User: The target is the tyrosine recombinase XerC from Gammaproteobacteria: MKLRDIQHRWLQQLEGERGLAQLTIKNYSRLTGIDIELLERQGIEATGQLTRPLFERLLVGWRREGLGERSIALKLSAWRTFVQYMLDYQHLSDDPLSGLKAPKIPKRLPKNLDVDSISHLLELPLDDEIAIRDSAMMELLYSSGLRLAELVSLDMDSIDLRYGQLRVVGKGSKTRIVPVGKVAIKAIQRWLKVRAIWLAARPEVALFISQRNQRISQRTVQQRLNFWGKQQGVVGNLHPHKLRHSFASHMLESSGDLRAVQELLGHANLSTTQVYTHLDFKRLAEVYDAAHPRATKGKKSS

The starting minibinder is: MSDEEIDEFEVEVERLGREGRFDEAIERIAEFLGRDPEEVRRRFEELIEKFGADPETREAALTIMPMKLIAEAQQ

Predicted structure:
């Protein structure tokens, strides 16, 4: 017996036995009928072909067509009712829909990355060791407003995790000391555990290394950011400078202190022969801690 | 725009601002971003109105404003 014939019998039974609203039955007919017609064009006409992998492919297809969560839930509801009928009347022996949930489609980020969009972007799935490294790099770019060249040049002695300080050598060999937010510190701590395993006691001074245990290249960082940008829903390419410029914009909006933000970015004219005083850093750290969205975990001041 | 081009642009704007050449900096920013110079000037004056008009604040505004514009436009 073909799927279409079984569908007609199911819908007739619903009309006569369940007391369902006629609109519900009409929707079930339309929703399942569309999919049955598609399956027929693919040579899928028998109940024995209704497998879990088939429904997983249908779900992917619905998302590709642009159906929202509500529409997908309606389709799943209709198909669950139809599959239950086929189980009850022995057209199926196993339920191919058991436990299947509609996965959520990642939200597209706006072109203008506000604080909430940056937070979403930086919440990487930490499924492997490369993701742990990449999370630390991206958190640090945004946390401290680094240039790409500055990030790859960082050594293990550039960062003081106890005090949340980072020594950065910028253009013209000018050095600045900038705060590191607690979210970035935690990401770096996770990375340092992985880094130690990769090195297996081999000496290396670079903070960020490749899988070949060498200082990470600028090109690799660019490739990883572009990859994560696409995974996290960024429109267009995610460049390292985007995180630095987002830091600048967000710090200005939150702190209201143009000069402090300029200093944090390494644009202030500090003498290369001057000792950076604890008072100079303390003032910047206070502005940073009050204003940076990721200075403390879970901070959301409105 | 490459990361290197953006870095070079930032250094050039920083120099112009330090030298007090604010109108030239605004024109350079507008050219680099492909934006209307009058729009860039309005954004600059908004920052000056909010934060102050002294030379050091004008310099900081020239440094930060193009970063805000780039972050907003993804360019």
């Amino acid at each position: 017996m073909k799927l279409r014939d079984i569908q007609h019998r199911w819908l007739q039974q619903l009309e006569g036995e369940r007391g369902l609203a006629q609109l519900t039955i009409k929707n079930y007919s339309r929703l399942t009928g569309i999919d049955i017609e598609l399956l027929e064009r693919q040579g899928i006409e028998a109940t024995g072909q209704l497998t879990r992998p088939l429904f997983e492919r249908l779900l992917v297809g619905w998302r590709r067509e642009g159906l929202g969560e509500r529409s997908i839930a309606l389709k799943l509801s209709a198909w669950r009712t139809f599959v239950q009928y086929m189980l009850d009347y022995q057209h199926l022996s196993d339920d191919p829909l058991s436990g299947l949930k509609a996965p959520k489609i990642p939200k597209r980020l706006p072109k203008n990355l506000d604080v909430d969009s940056i937070s979403h972007l930086l919440e990487l799935p930490l499924d492997d060791e490369i993701a742990i490294r990449d999370s630390a790099m991206m958190e640090l770019l945004y946390s401290s407003g680094l240039r790409l060249a500055e990030l790859v040049s960082l050594d293990m002695d550039s960062i003081d995790l106890r005090y949340g300080q980072l020594r950065v050598v910028g253009k013209g060999s000018k050095t600045r000391i900038v705060p590191v937010g607690k979210v970035a510190i935690k990401a770096i701590q996770r990375w340092l555990k992985v880094r130690a395993i990769w090195l297996a006691a081999r000496p290396e001074v670079a903070l960020f290394i490749s899988q070949r245990n060498q200082r990470i290249s600028q090109r690799t960082v660019q490739q990883r950011l572009n990859f994560w940008g696409k995974q996290q829903g960024v429109v267009g390419n995610l460049h390292p400078h985007k995180l630095r410029h987002s830091f600048a914009s967000h710090m200005l909006e939150s702190s209201g202190d143009l000069r402090a933000v300029q200093e944090l970015l390494g644009h202030a004219n500090l003498s290369t022969t001057q000792v950076y005083t604890h008072l100079d850093f303390k003032r910047l750290a206070e502005v940073y801690d009050a204003a940076h969205p990721r200075a403390t975990k879970g901070k959301k001041s409105s | 725009m490459s990361d290197e081009e953006i870095d070079e642009f930032e250094v050039e704007v920083e120099r112009l601002g330090r030298e007090g050449r604010f109108d030239e900096a605004i024109e350079r920013i507008a050219e680099f971003l492909g934006r209307d110079p009058e729009e860039v000037r309005r954004r600059f004056e908004e920052l000056i109105e909010k934060f102050g008009a002294d030379p050091e604040t004008r310099e900081a505004a020239l440094t930060i404003m193009p970063m805000k514009l780039i972050a907003e436009a993804q360019q």

Model: All structures and binding effects here come from calculation, not experiment.

User: The first trial makes the binder substitutions D7P and T63A. Asp7 forms a salt bridge with target Arg147, and Thr63 touches target His267. What happens?

Model: The pair is predicted to weaken binding. Ala63 still meets His267, but the salt bridge disappears and the binder shifts. Proline lacks the charge and may also distort the first helix.

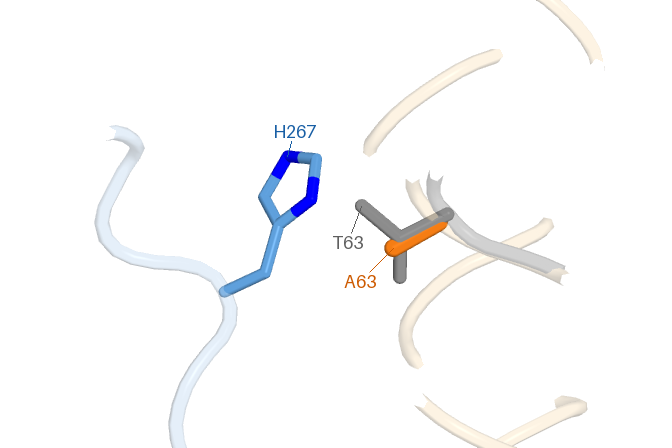
T63A beside target His267, with the old side chain gray, the new one orange and target residues blue. The close-ups each come from a single predicted structure, whose polar contacts are dashed; the text follows the consensus of the predictions, so the two can differ.

User: Back on the starting design, what about D7E and F51Y? Asp7 pairs with target Arg147, while Phe51 rests on target Leu252, Gly256 and Leu258.

Model: Predicted binding is essentially unchanged, so the start remains the running best. Glu7 touches Arg147 without a salt bridge, and Tyr51 covers the same patch, probably because it keeps the aromatic ring.

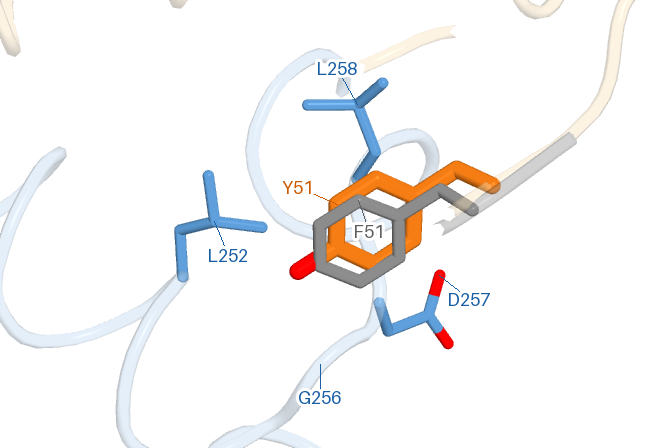
F51Y with target Leu252, Gly256 and Leu258.

User: And D3R with A60L? Asp3 touches target Leu148 and Pro240 and hydrogen-bonds to Gln222 and His241. Ala60 sits against target Leu258, Arg259 and Gln262.

Model: This is a far poorer predicted binder. No reliable placement emerges, so contacts cannot explain why. Charge reversal at position 3 or crowding at 60 could contribute.

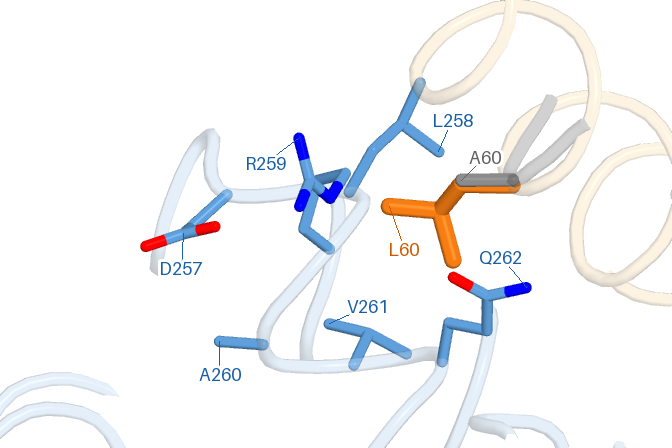
A60L overlaid on the earlier pose, near target Leu258, Arg259 and Gln262.

User: What about I6V and M67R? Ile6 touches target His241, and Met67 lies among target His245, Ala248, Leu265 and His267.

Model: They are predicted to impair binding severely. Val6 retains its contact, but Arg67 brings positive charge close to target Arg147 and Arg244, making repulsion a plausible cause.

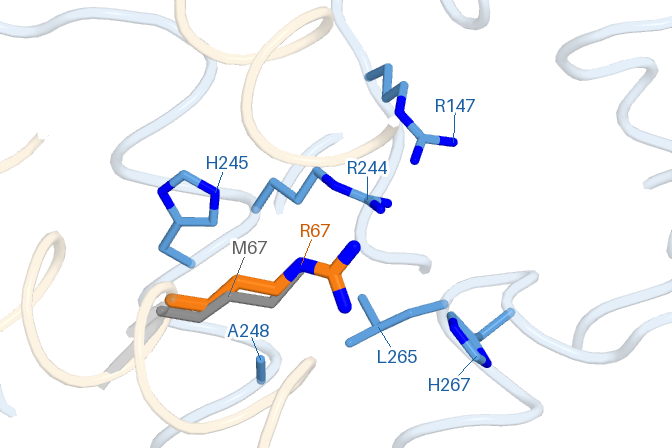
M67R among target Arg147, Arg244, His245 and Leu265.

User: How do D3E and F51Y fare? Asp3 bonds to target Gln222 and His241, and Phe51 covers the target's Leu252 patch.

Model: They are predicted to improve binding, and both enter the running best. Glu3 gives up Gln222 but lies against His241 while keeping hydrogen bonds to its side chain and backbone. Tyr51 preserves the old contacts. The longer acid may fit better, though neither substitution is tested alone.

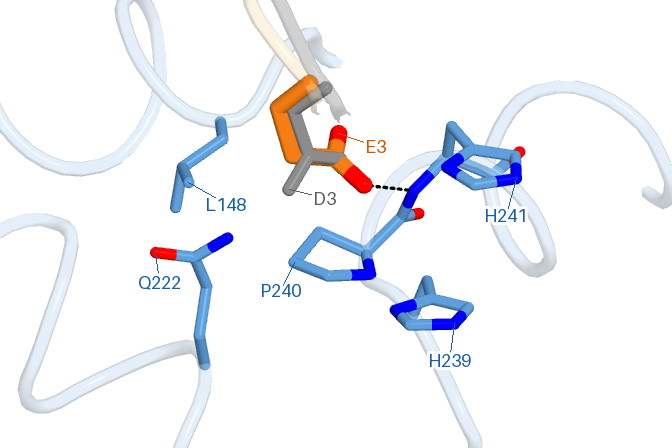
D3E with target Leu148, Gln222, Pro240 and His241.

User: From there, what of E3R and Q74I? Glu3 contacts target Leu148, Pro240 and His241, and Gln74 now hydrogen-bonds to target His241 and Lys242.

Model: The pair is strongly disfavored by the calculation. Arg3 bonds only to target Gln222, and Ile74 finds no lasting partner. The binder shifts, its Asp7 and Glu10 losing salt bridges to target Arg147 and Arg244, respectively. Losing the bonds around His241 may unseat it.

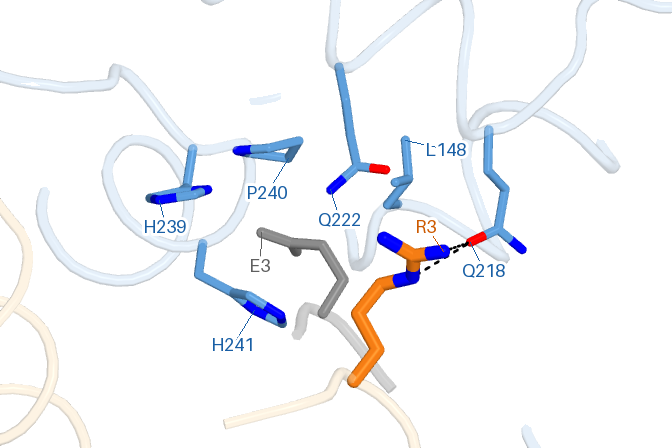
E3R near target Gln222, Pro240 and His241.

User: What about F9L with E59Q? Phe9 has no stable target contact, and Glu59 only grazes target Gln262.

Model: This is a better predicted binder and becomes the running best. Leu9 and Gln59 remain just as peripheral, although binder Arg18 now reaches target Ala268. The contacts offer no clear explanation.

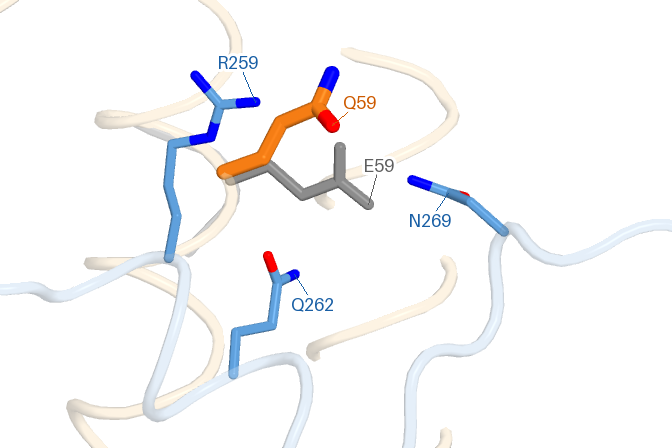
E59Q near target Arg259, Gln262 and Asn269.

User: And Y51K with Q59N? Tyr51 covers target Leu252, Gly256 and Leu258, while Gln59 brushes target Gln262.

Model: These substitutions are predicted to weaken binding. Lys51 retains only Leu258, and Asn59 still hardly meets Gln262. A flexible, charged chain probably covers this nonpolar patch less well than a ring.

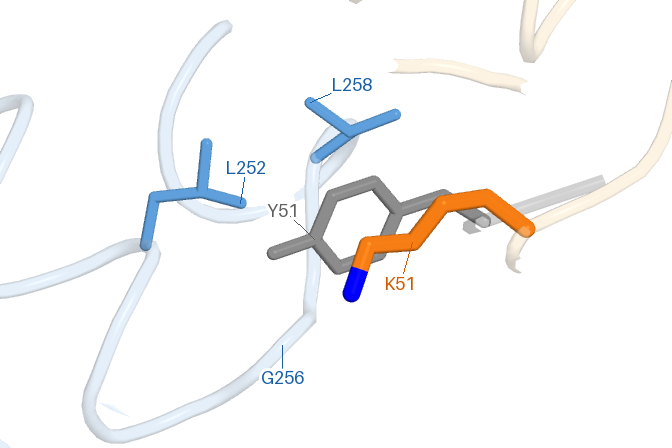
Y51K with target Leu252, Gly256 and Leu258.

User: What do I64K and Q74L do? Ile64 contacts target Leu258 and Val261, and Gln74 hydrogen-bonds to target His241.

Model: They are predicted to impair binding greatly, and the binder's placement is too uncertain to assign contacts. Putting a charge against nonpolar residues and removing a hydrogen-bonding group could both be costly.

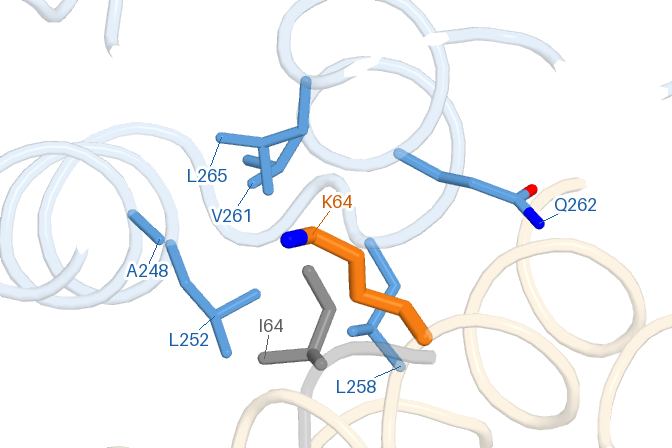
I64K overlaid on the earlier pose, near target Leu252, Leu258 and Val261.

User: How about T57M and Q74R? Thr57 skims target Leu258 and Arg259, while Gln74 bonds to target His241.

Model: The result is a poorer predicted binder. Met57 settles against Leu258, Arg74 switches to target His239, and binder Ala60 loses touch with Arg259. The new contacts may not repay those surrendered.

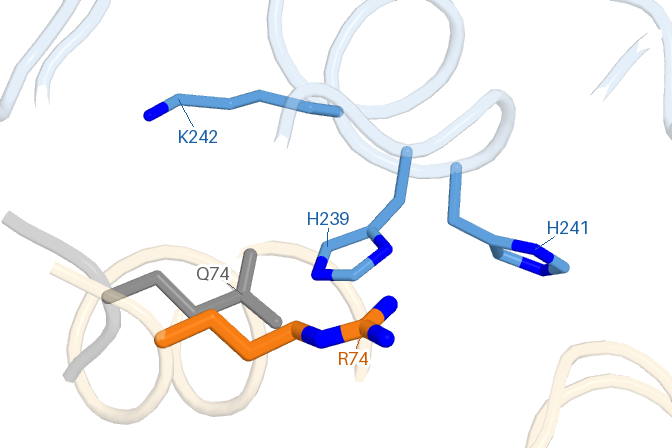
Q74R with target His239, His241 and Lys242.

User: And I6Y with A60T? Ile6 meets target His241, and Ala60 meets target Leu258, Arg259 and Gln262.

Model: This trial is heavily disfavored by the calculation. Tyr6 adds target His245 and Thr60 hydrogen-bonds to Gln262, but Thr60 loses Arg259, and binder Gln74 loses its bond to His241. Either larger side chain might disturb the fit.

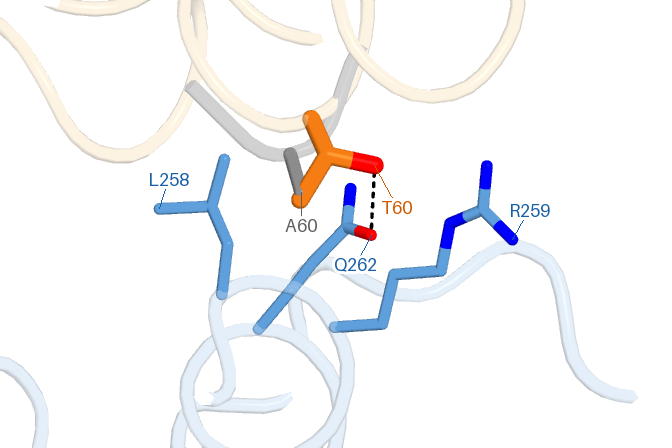
A60T with target Leu258, Arg259 and Gln262.

User: What about Y51W and A60I? Tyr51 and Ala60 both touch target Leu258, the former also reaching Leu252 and Gly256, the latter Arg259 and Gln262.

Model: Together they are predicted to weaken binding sharply. Trp51 loses Gly256, Ile60 loses Arg259, and binder Glu10 no longer bonds to target His245. Added bulk may keep the helices from seating closely.

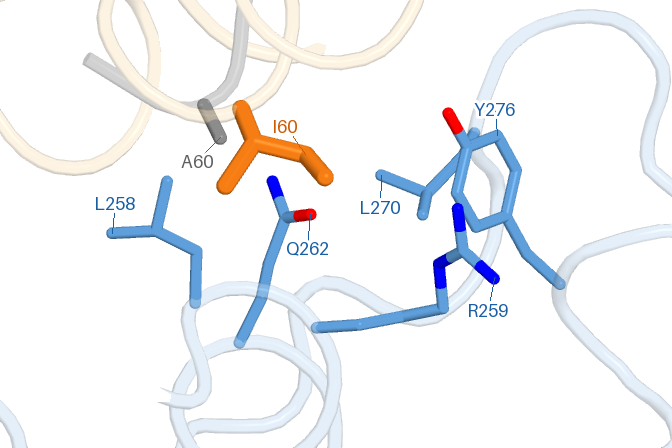
A60I near target Leu258, Arg259, Gln262 and Tyr276.

User: What happens with V11D and I64Y? Val11 touches target Lys171, and Ile64 touches target Leu258 and Val261.

Model: The pair is predicted to strengthen binding and joins the running best. Asp11 forms a salt bridge with target Arg147, while Tyr64 spreads across target Ala248, Ser249, Leu252 and Leu258. Both charge pairing and broader packing plausibly help, but their shares cannot be separated.

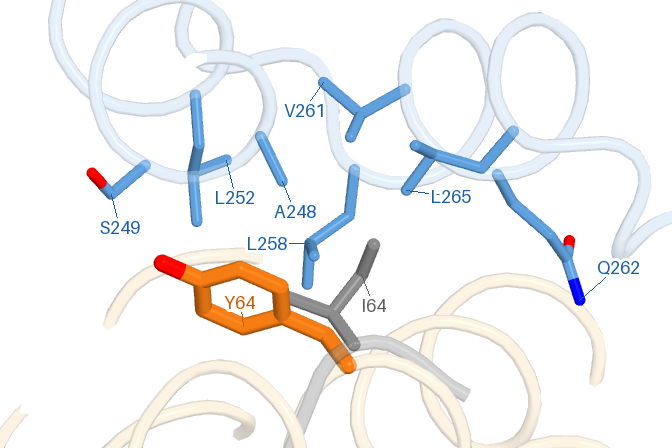
I64Y among target Ala248, Ser249, Leu252 and Leu258.

User: And D11M with A60I? Asp11 pairs with target Arg147, and Ala60 still rests on target Leu258, Arg259 and Gln262.

Model: That gives a much poorer predicted binder. Met11 trades the salt bridge for contact with target Lys171. Ile60 keeps its neighbors and adds target Leu270, yet binder Glu10, Tyr51 and Tyr64 lose contacts. Lost charge pairing, crowding or both may be responsible.

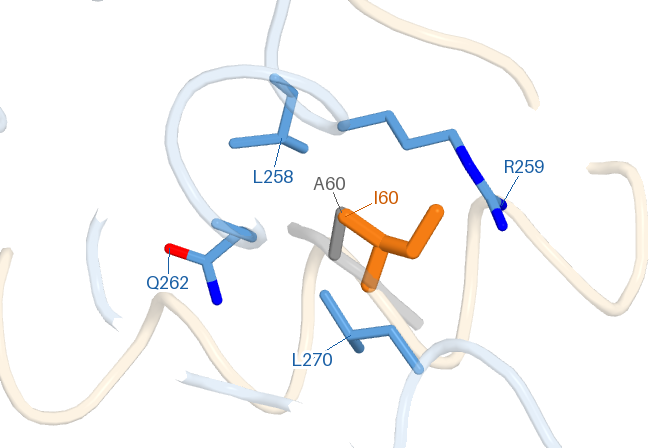
A60I with target Leu258, Arg259, Gln262 and Leu270.

User: Which design is best overall?

Model: The one carrying D3E, F9L, V11D, F51Y, E59Q and I64Y, a far better predicted binder than the start: MSEEEIDELEDEVERLGREGRFDEAIERIAEFLGRDPEEVRRRFEELIEKYGADPETRQAALTYMPMKLIAEAQQ

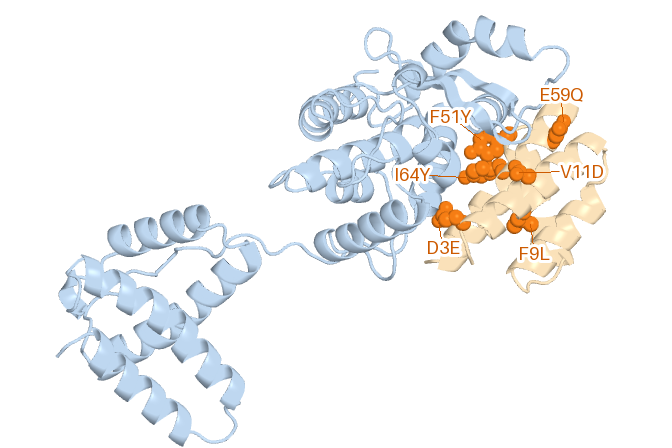
The final complex, with the target pale blue, the binder pale orange and substituted side chains as orange spheres.

User: What does this target want from a binder?

Model: The predictions favor acids along the binder's first helix: Glu3 bonding to target His241, Asp7, Glu10 and Asp11 pairing with target Arg147, and Glu10 also with target Arg244. They favor uncharged packing from the third and fourth helices, with binder Tyr51 and Tyr64 over target Leu252 and Leu258, and binder Met67 against target His245 and Leu265. A small alanine suits binder position 60, and a glutamine bonding to target His241 suits 74.

Disfavored variants carry larger residues at binder position 60, positive charge at 3, 51, 64 or 67, proline at 7, or replacements for Gln74. Because the substitutions come in pairs, these individual preferences remain inferences.